# Nanobody swaps against a Reichenbachiella TPR protein

The nanobody covered a largely helical surface of a TPR repeat-containing protein from Reichenbachiella, where aromatic side chains and leucines lay among polar and acidic residues. All structures and binding outcomes here were computed, and none was checked by experiment.

Target sequence: MKRVSILLLAIVTQGQVMAQAPSLDQAHGLLSEGYLEEALDMFNDLEKTNNNNPEFFFLRGSCLSELGENENAIVDLNVSISLDNKNADAFYQRGFAYFTIGDSQMALKDFNQAIVISPTYGEAYLNRGTVQYDLGNAEAACQDWQYALDAGLTLAQALIDQLCKD

Starting nanobody (VHH): QVQLQESGGGLVQPGGSLRLSCAASGLISRFGFMSWYRQAPGKERELVATTFGMGRETQYADSVKGRFTISRDNAKNTVSLQMNSLKPEDTAVYYCNLIDMRAGSDEPYWGQGTQVTVSS

Numbering runs sequentially along each chain and follows no antibody scheme. At the start, the binder's CDR1 placed Phe33 against a mostly hydrophobic patch around target Trp145. CDR2 lay by target Phe99, Tyr133 and Asp134, while CDR3 reached from target Ser65 to Leu155 and Leu159. Each variant made one swap in the binder and was compared with the baseline, the best design up to that point.

## 1. I99L

I99L in CDR3 was predicted to be unfavorable for binding. Binder Ile99 had rested against target Leu155, Ala158 and Leu159. The leucine variant could not be placed reliably on the target, so its contacts were unknown. Isoleucine's branched shape may have mattered, and it was retained.

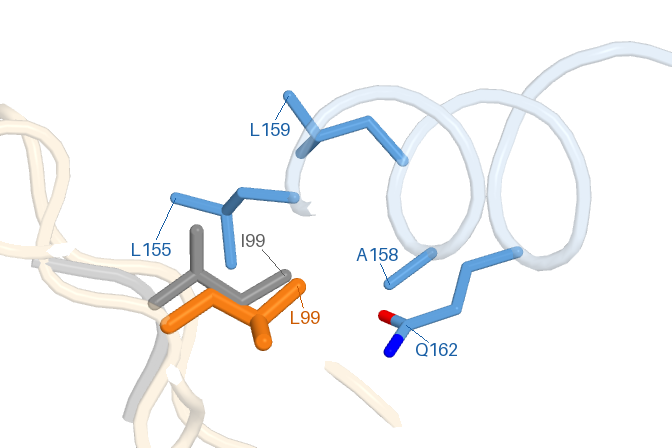
I99L is shown near target Leu155, Ala158 and Leu159, with the old side chain gray, the new one orange and target residues blue. Each close-up shows one of several predicted models, with close polar atoms joined by dashes; the description keeps to bonds found in a majority of the models.

## 2. R102K

The modeled complex suggested that R102K in CDR3 left binding about the same. Binder Arg102 had hydrogen-bonded to target Ser65, including its backbone, and leaned on Phe96. Lysine kept the Phe96 contact and formed a salt bridge with target Glu66 instead, while binder Glu57 lost contact with target Tyr133. One polar interaction may have compensated for another, and the baseline stood.

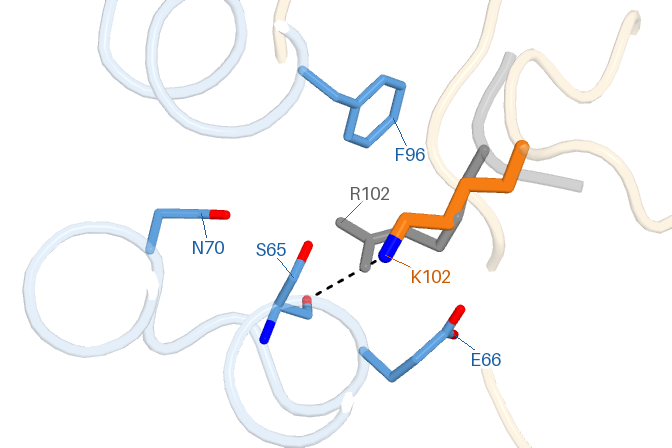
R102K is shown with target Ser65, Glu66 and Phe96.

## 3. F52L

F52L in CDR2 was evaluated for binding, and the prediction was favorable. Binder Phe52 had touched target Phe99, Thr130 and Asp134, whereas leucine touched only the last two. Losing a contact did not explain the gain, though a smaller side chain may have fitted more easily. F52L entered the baseline.

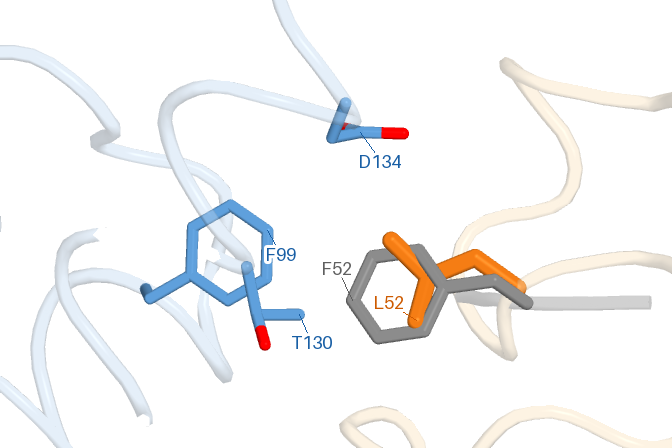
F52L is shown with target Phe99, Thr130 and Asp134.

## 4. A103P

For A103P in CDR3, the computed effect on binding was unfavorable. Neither residue had a stable contact with the target, but neighboring binder Arg102 came away from target Phe96. In CDR2, binder Leu52, Met54 and Glu57 gained contacts with target Phe99, Thr100 and Asp134, respectively. Proline restricts the backbone and may have shifted CDR3. Alanine stayed.

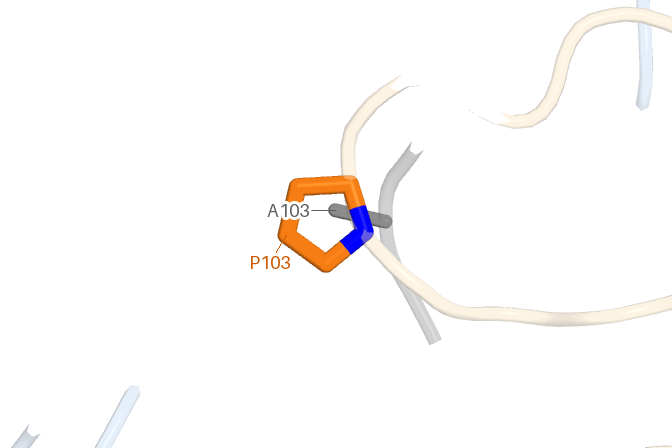
A103P is shown with no target residue close enough to be drawn.

## 5. L52I

The model suggested that L52I in CDR2 loosened binding relative to the baseline. Binder Leu52 had lain against target Thr130 and Asp134, and isoleucine exchanged the Thr130 contact for one with Tyr133. Branching closer to the backbone probably suited this space less well, so leucine remained.

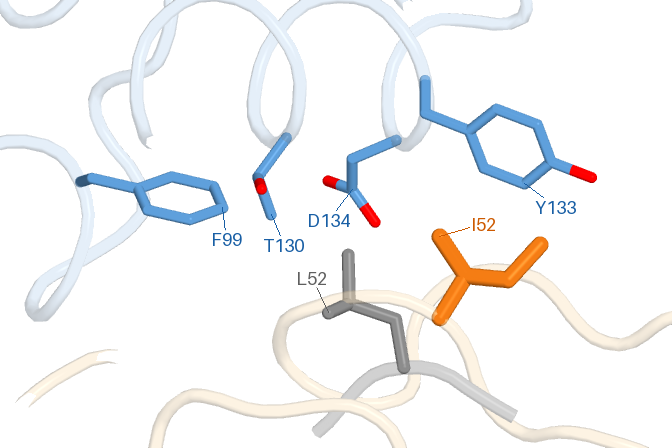
L52I is shown with target Thr130, Tyr133 and Asp134.

## 6. F31R

When F31R in CDR1 was evaluated, the binding prediction was strongly unfavorable. Binder Phe31 had contacted target Phe96, Phe99 and Thr130. Arginine kept both aromatic neighbors and reached Thr100 instead of Thr130. It formed no salt bridge, so an unpaired charge in these largely nonpolar surroundings was a plausible cost. The swap was dropped.

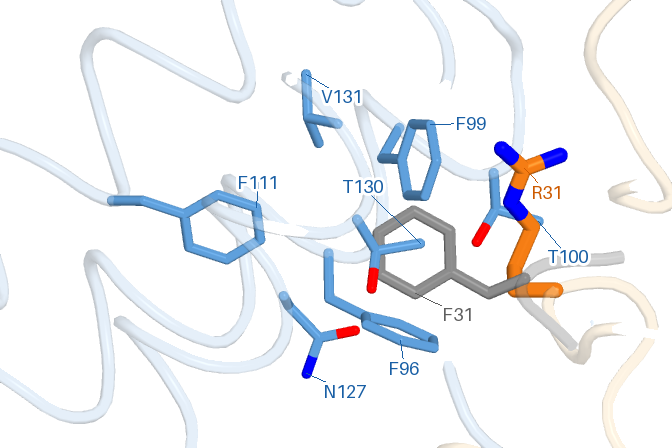
F31R is shown with target Phe96, Phe99, Thr100 and Thr130.

## 7. P108I

P108I in CDR3 was computed to be unfavorable for binding. Binder Pro108 had sat against target Leu155 and Ala158, but isoleucine reached only Leu155. Binder Asp106 gained contact with that same leucine, while binder Arg102 lost target Phe96. The proline ring may have helped shape the loop, and it was kept.

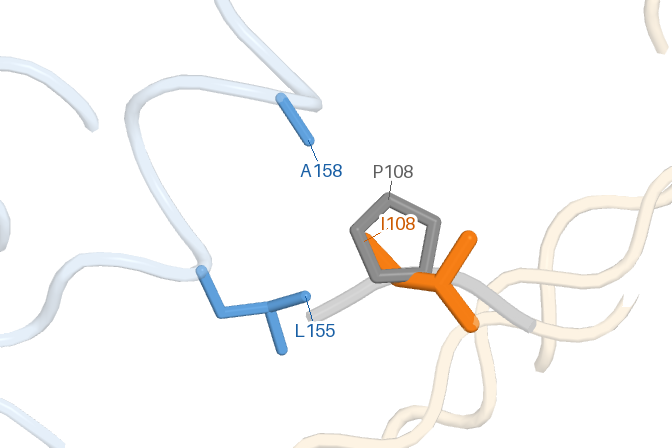
P108I is shown with target Leu155 and Ala158.

## 8. L52Y

The modeled complex pointed to weaker binding with L52Y in CDR2. Tyrosine preserved leucine's contacts with target Thr130 and Asp134 and added Tyr133. Both aromatic residues tried here thus trailed leucine despite touching more of the target, suggesting that a ring was too bulky. The baseline was unchanged.

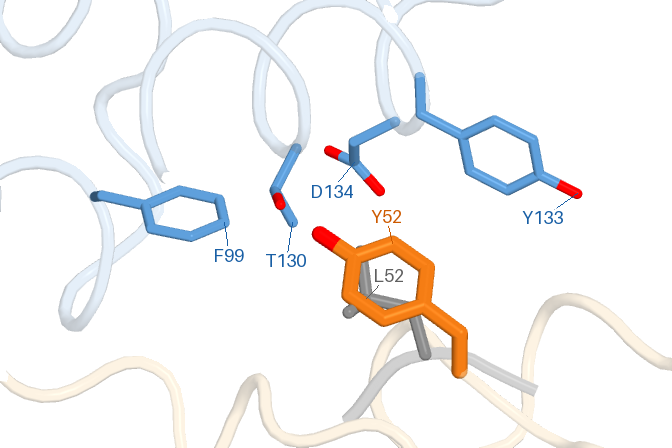
L52Y is shown with target Thr130, Tyr133 and Asp134.

## 9. S35Y

S35Y in CDR1 was assessed, and its predicted effect on binding was strongly unfavorable. Binder Ser35 had hydrogen-bonded to target Gln162, whereas tyrosine merely pressed against it. Both side chains carry a hydroxyl, but the large ring probably put it out of position and crowded the site. Serine stayed.

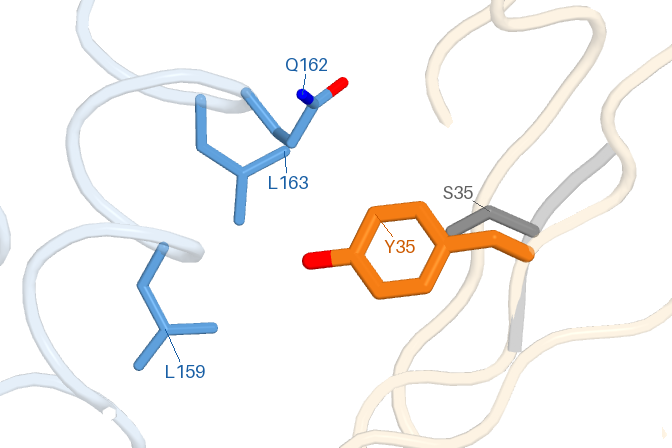
S35Y is shown with target Leu159, Gln162 and Leu163.

## 10. F33L

F33L in CDR1 was predicted to be highly unfavorable for binding. Binder Phe33 had nestled among target Thr130, Tyr133, Trp145, Leu159 and Leu163. Leucine kept only the last two and added Gln162. Binder Leu52 left target Asp134 for Tyr133, Trp145 and Leu163, and binder Ile99 lost target Ala158 and Leu159. The interface appeared to rearrange around the space the ring had filled, and the swap was discarded.

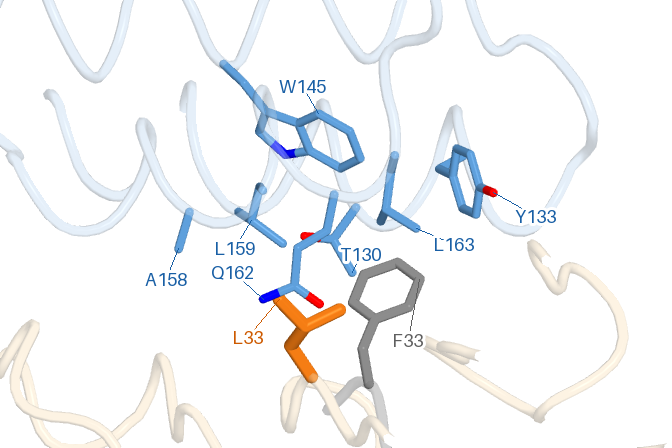
F33L is shown with target Thr130, Tyr133, Trp145, Leu159, Gln162 and Leu163.

## 11. F33I

Modeling suggested that F33I in CDR1 greatly loosened binding. No trustworthy arrangement of the complex emerged, so the new contacts could not be read. Together with F33L, this suggested that smaller aliphatic side chains could not replace the ring across the patch around target Trp145. Binder Phe33 remained.

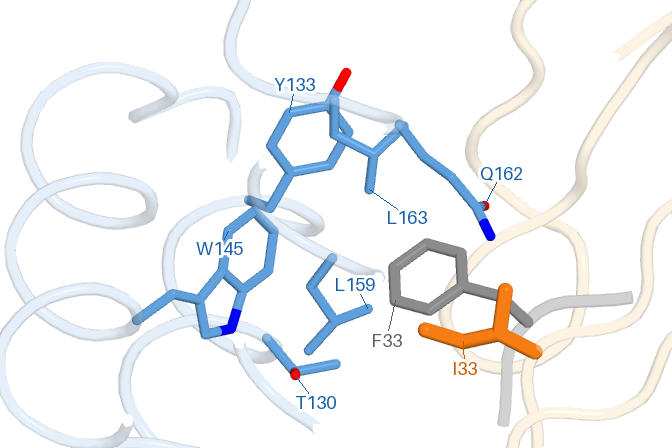
F33I is shown with target Tyr133, Trp145, Leu159 and Leu163.

## 12. M54R

M54R in CDR2 was evaluated for binding, and the computed call was favorable. Binder Met54 had only grazed target Phe99 and Asp134. Arginine formed a salt bridge with Asp134, hydrogen-bonded to the Phe99 backbone and lay against target Phe99 and Gly102. Binder Met101 also gained contact with target Asn127. A long, positive side chain seemed to suit the acid and backbone oxygen here, and M54R joined F52L in the baseline.

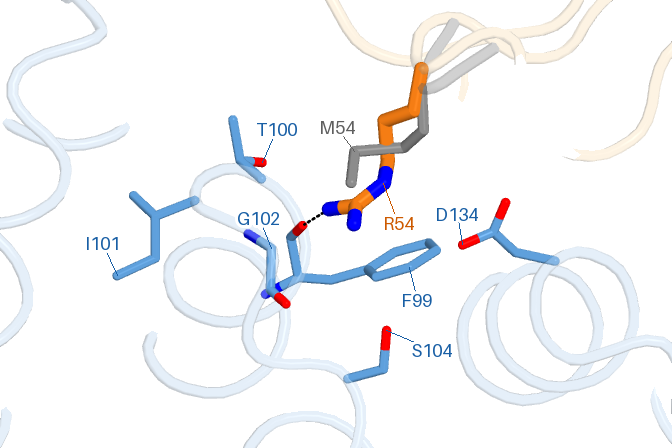
M54R is shown with target Phe99, Gly102 and Asp134.

## 13. A103P

On the baseline carrying M54R, A103P in CDR3 was predicted to be strongly unfavorable. Alanine had made no lasting contact, and proline only brushed target Tyr92 and Gln93. Binder Met101 lost its backbone hydrogen bond to target Asn127, while binder Arg102 lost a hydrogen bond to target Ser65 and its contact with Glu66. The cost again seemed to fall on neighboring residues, and the swap was not kept.

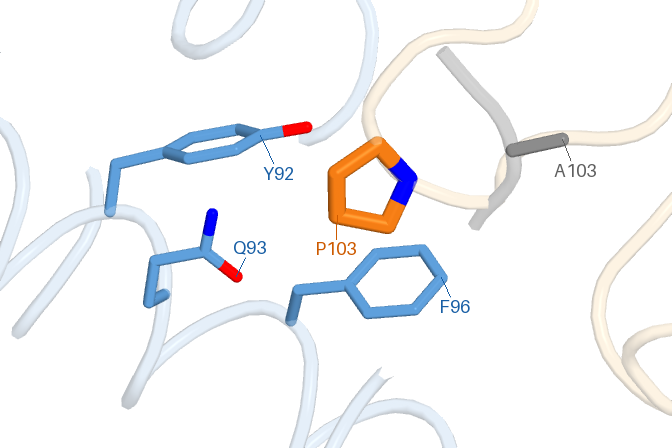
A103P is shown near target Tyr92, Gln93 and Phe96, with the old binder laid onto the new pose.

## 14. E57K

The modeled complex suggested that E57K in CDR2 tightened binding. Both side chains lay against target Tyr133 and Asp134, and binder Phe33 lost its contact with target Trp145, so the contacts alone did not explain the gain. Replacing a negative charge with a positive one beside Asp134 may have relieved repulsion. E57K was carried forward.

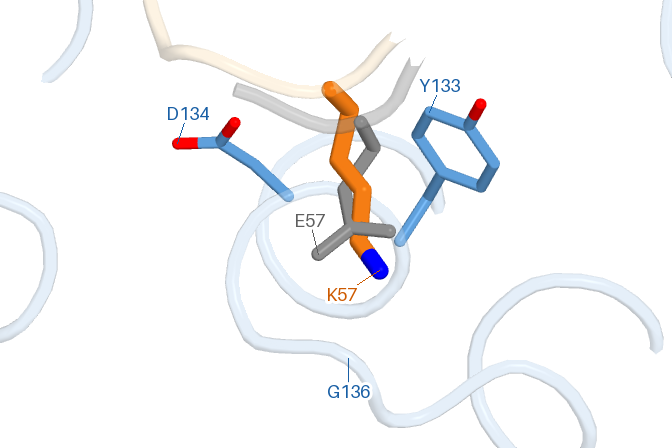
E57K is shown with target Tyr133, Asp134 and Gly136.

## 15. A103P

A103P in CDR3 was evaluated with E57K in place, and the binding prediction was strongly unfavorable. Alanine had skimmed target Glu123, while proline skimmed Tyr92 and Gln93. Binder Phe33 regained target Trp145, but binder Met101 lost both its packing and its backbone hydrogen bond with target Asn127. Binder Arg102 also lost its hydrogen bond to the backbone of target Ser65. Loop distortion remained the likely cause, and alanine stayed.

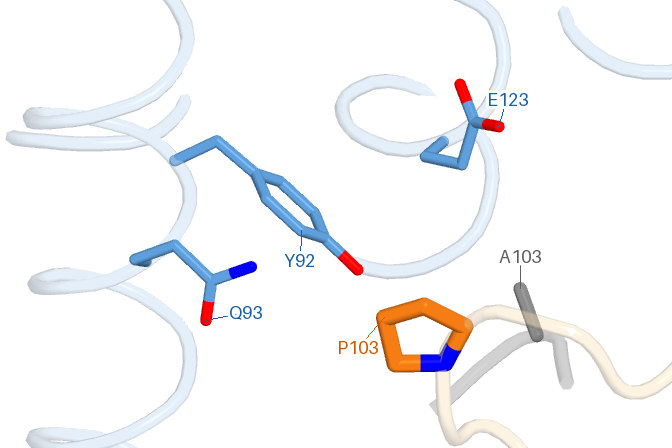
A103P is shown with target Tyr92, Gln93 and Glu123.

## 16. F31I

F31I in CDR1 was predicted to be favorable for binding. In this baseline, binder Phe31 had touched target Phe96 and Phe99. Isoleucine met Phe99 and Thr100 instead, and binder Phe33 recovered target Trp145. Arginine had also reached Thr100, so the benefit more likely came from a compact, uncharged side chain than from that contact alone. F31I entered the baseline.

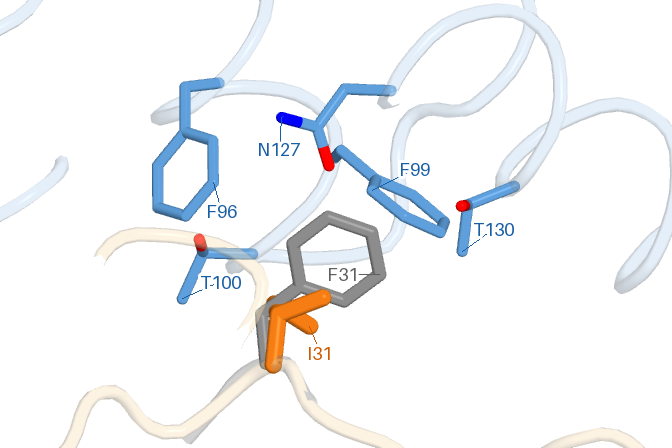
F31I is shown with target Phe96, Phe99 and Thr100.

## The resulting design

The best design combined F31I, F52L, M54R and E57K. Its interface was modeled with confidence, and its predicted binding was far better than that of the starting nanobody.

Final sequence: QVQLQESGGGLVQPGGSLRLSCAASGLISRIGFMSWYRQAPGKERELVATTLGRGRKTQYADSVKGRFTISRDNAKNTVSLQMNSLKPEDTAVYYCNLIDMRAGSDEPYWGQGTQVTVSS

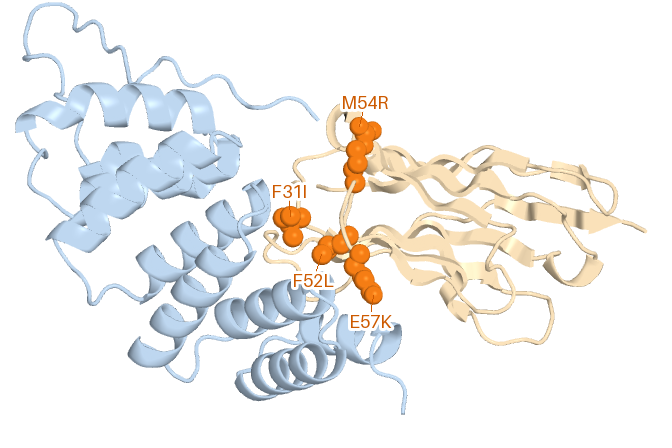
The whole final complex is shown with the target pale blue, the binder pale orange and the side chains that differ from the start as orange spheres.

## What this target wanted from a binder

The predictions favored a hydrophobic center with closely matched shapes. Binder Phe33 covered the patch around target Tyr133, Trp145 and Leu159, while binder Ile99 and Pro108 met target Leu155 and Ala158. Among the residues tried, isoleucine did best at binder position 31 and leucine at 52.

Near target Asp134, the predictions favored positive charge at binder positions 54 and 57. The exact pairing was less certain: in the final model, binder Arg56 held the salt bridge and the hydrogen bond to the target's Phe99 backbone, and Arg54 was no longer among the main contacts.

The favored polar contacts included a small hydrogen-bonding residue at binder position 35, which shared target Gln162 with binder Tyr37 and Thr50. In CDR3, binder Met101 engaged target Asn127, and arginine or lysine served about equally at binder position 102, beside target Glu66 and Phe96.

In the binder, the predictions argued most strongly against smaller aliphatic residues at 33, arginine at 31, tyrosine at 35 and proline at 103. They also disfavored aromatic rings or isoleucine at 52, leucine at 99 and isoleucine at 108.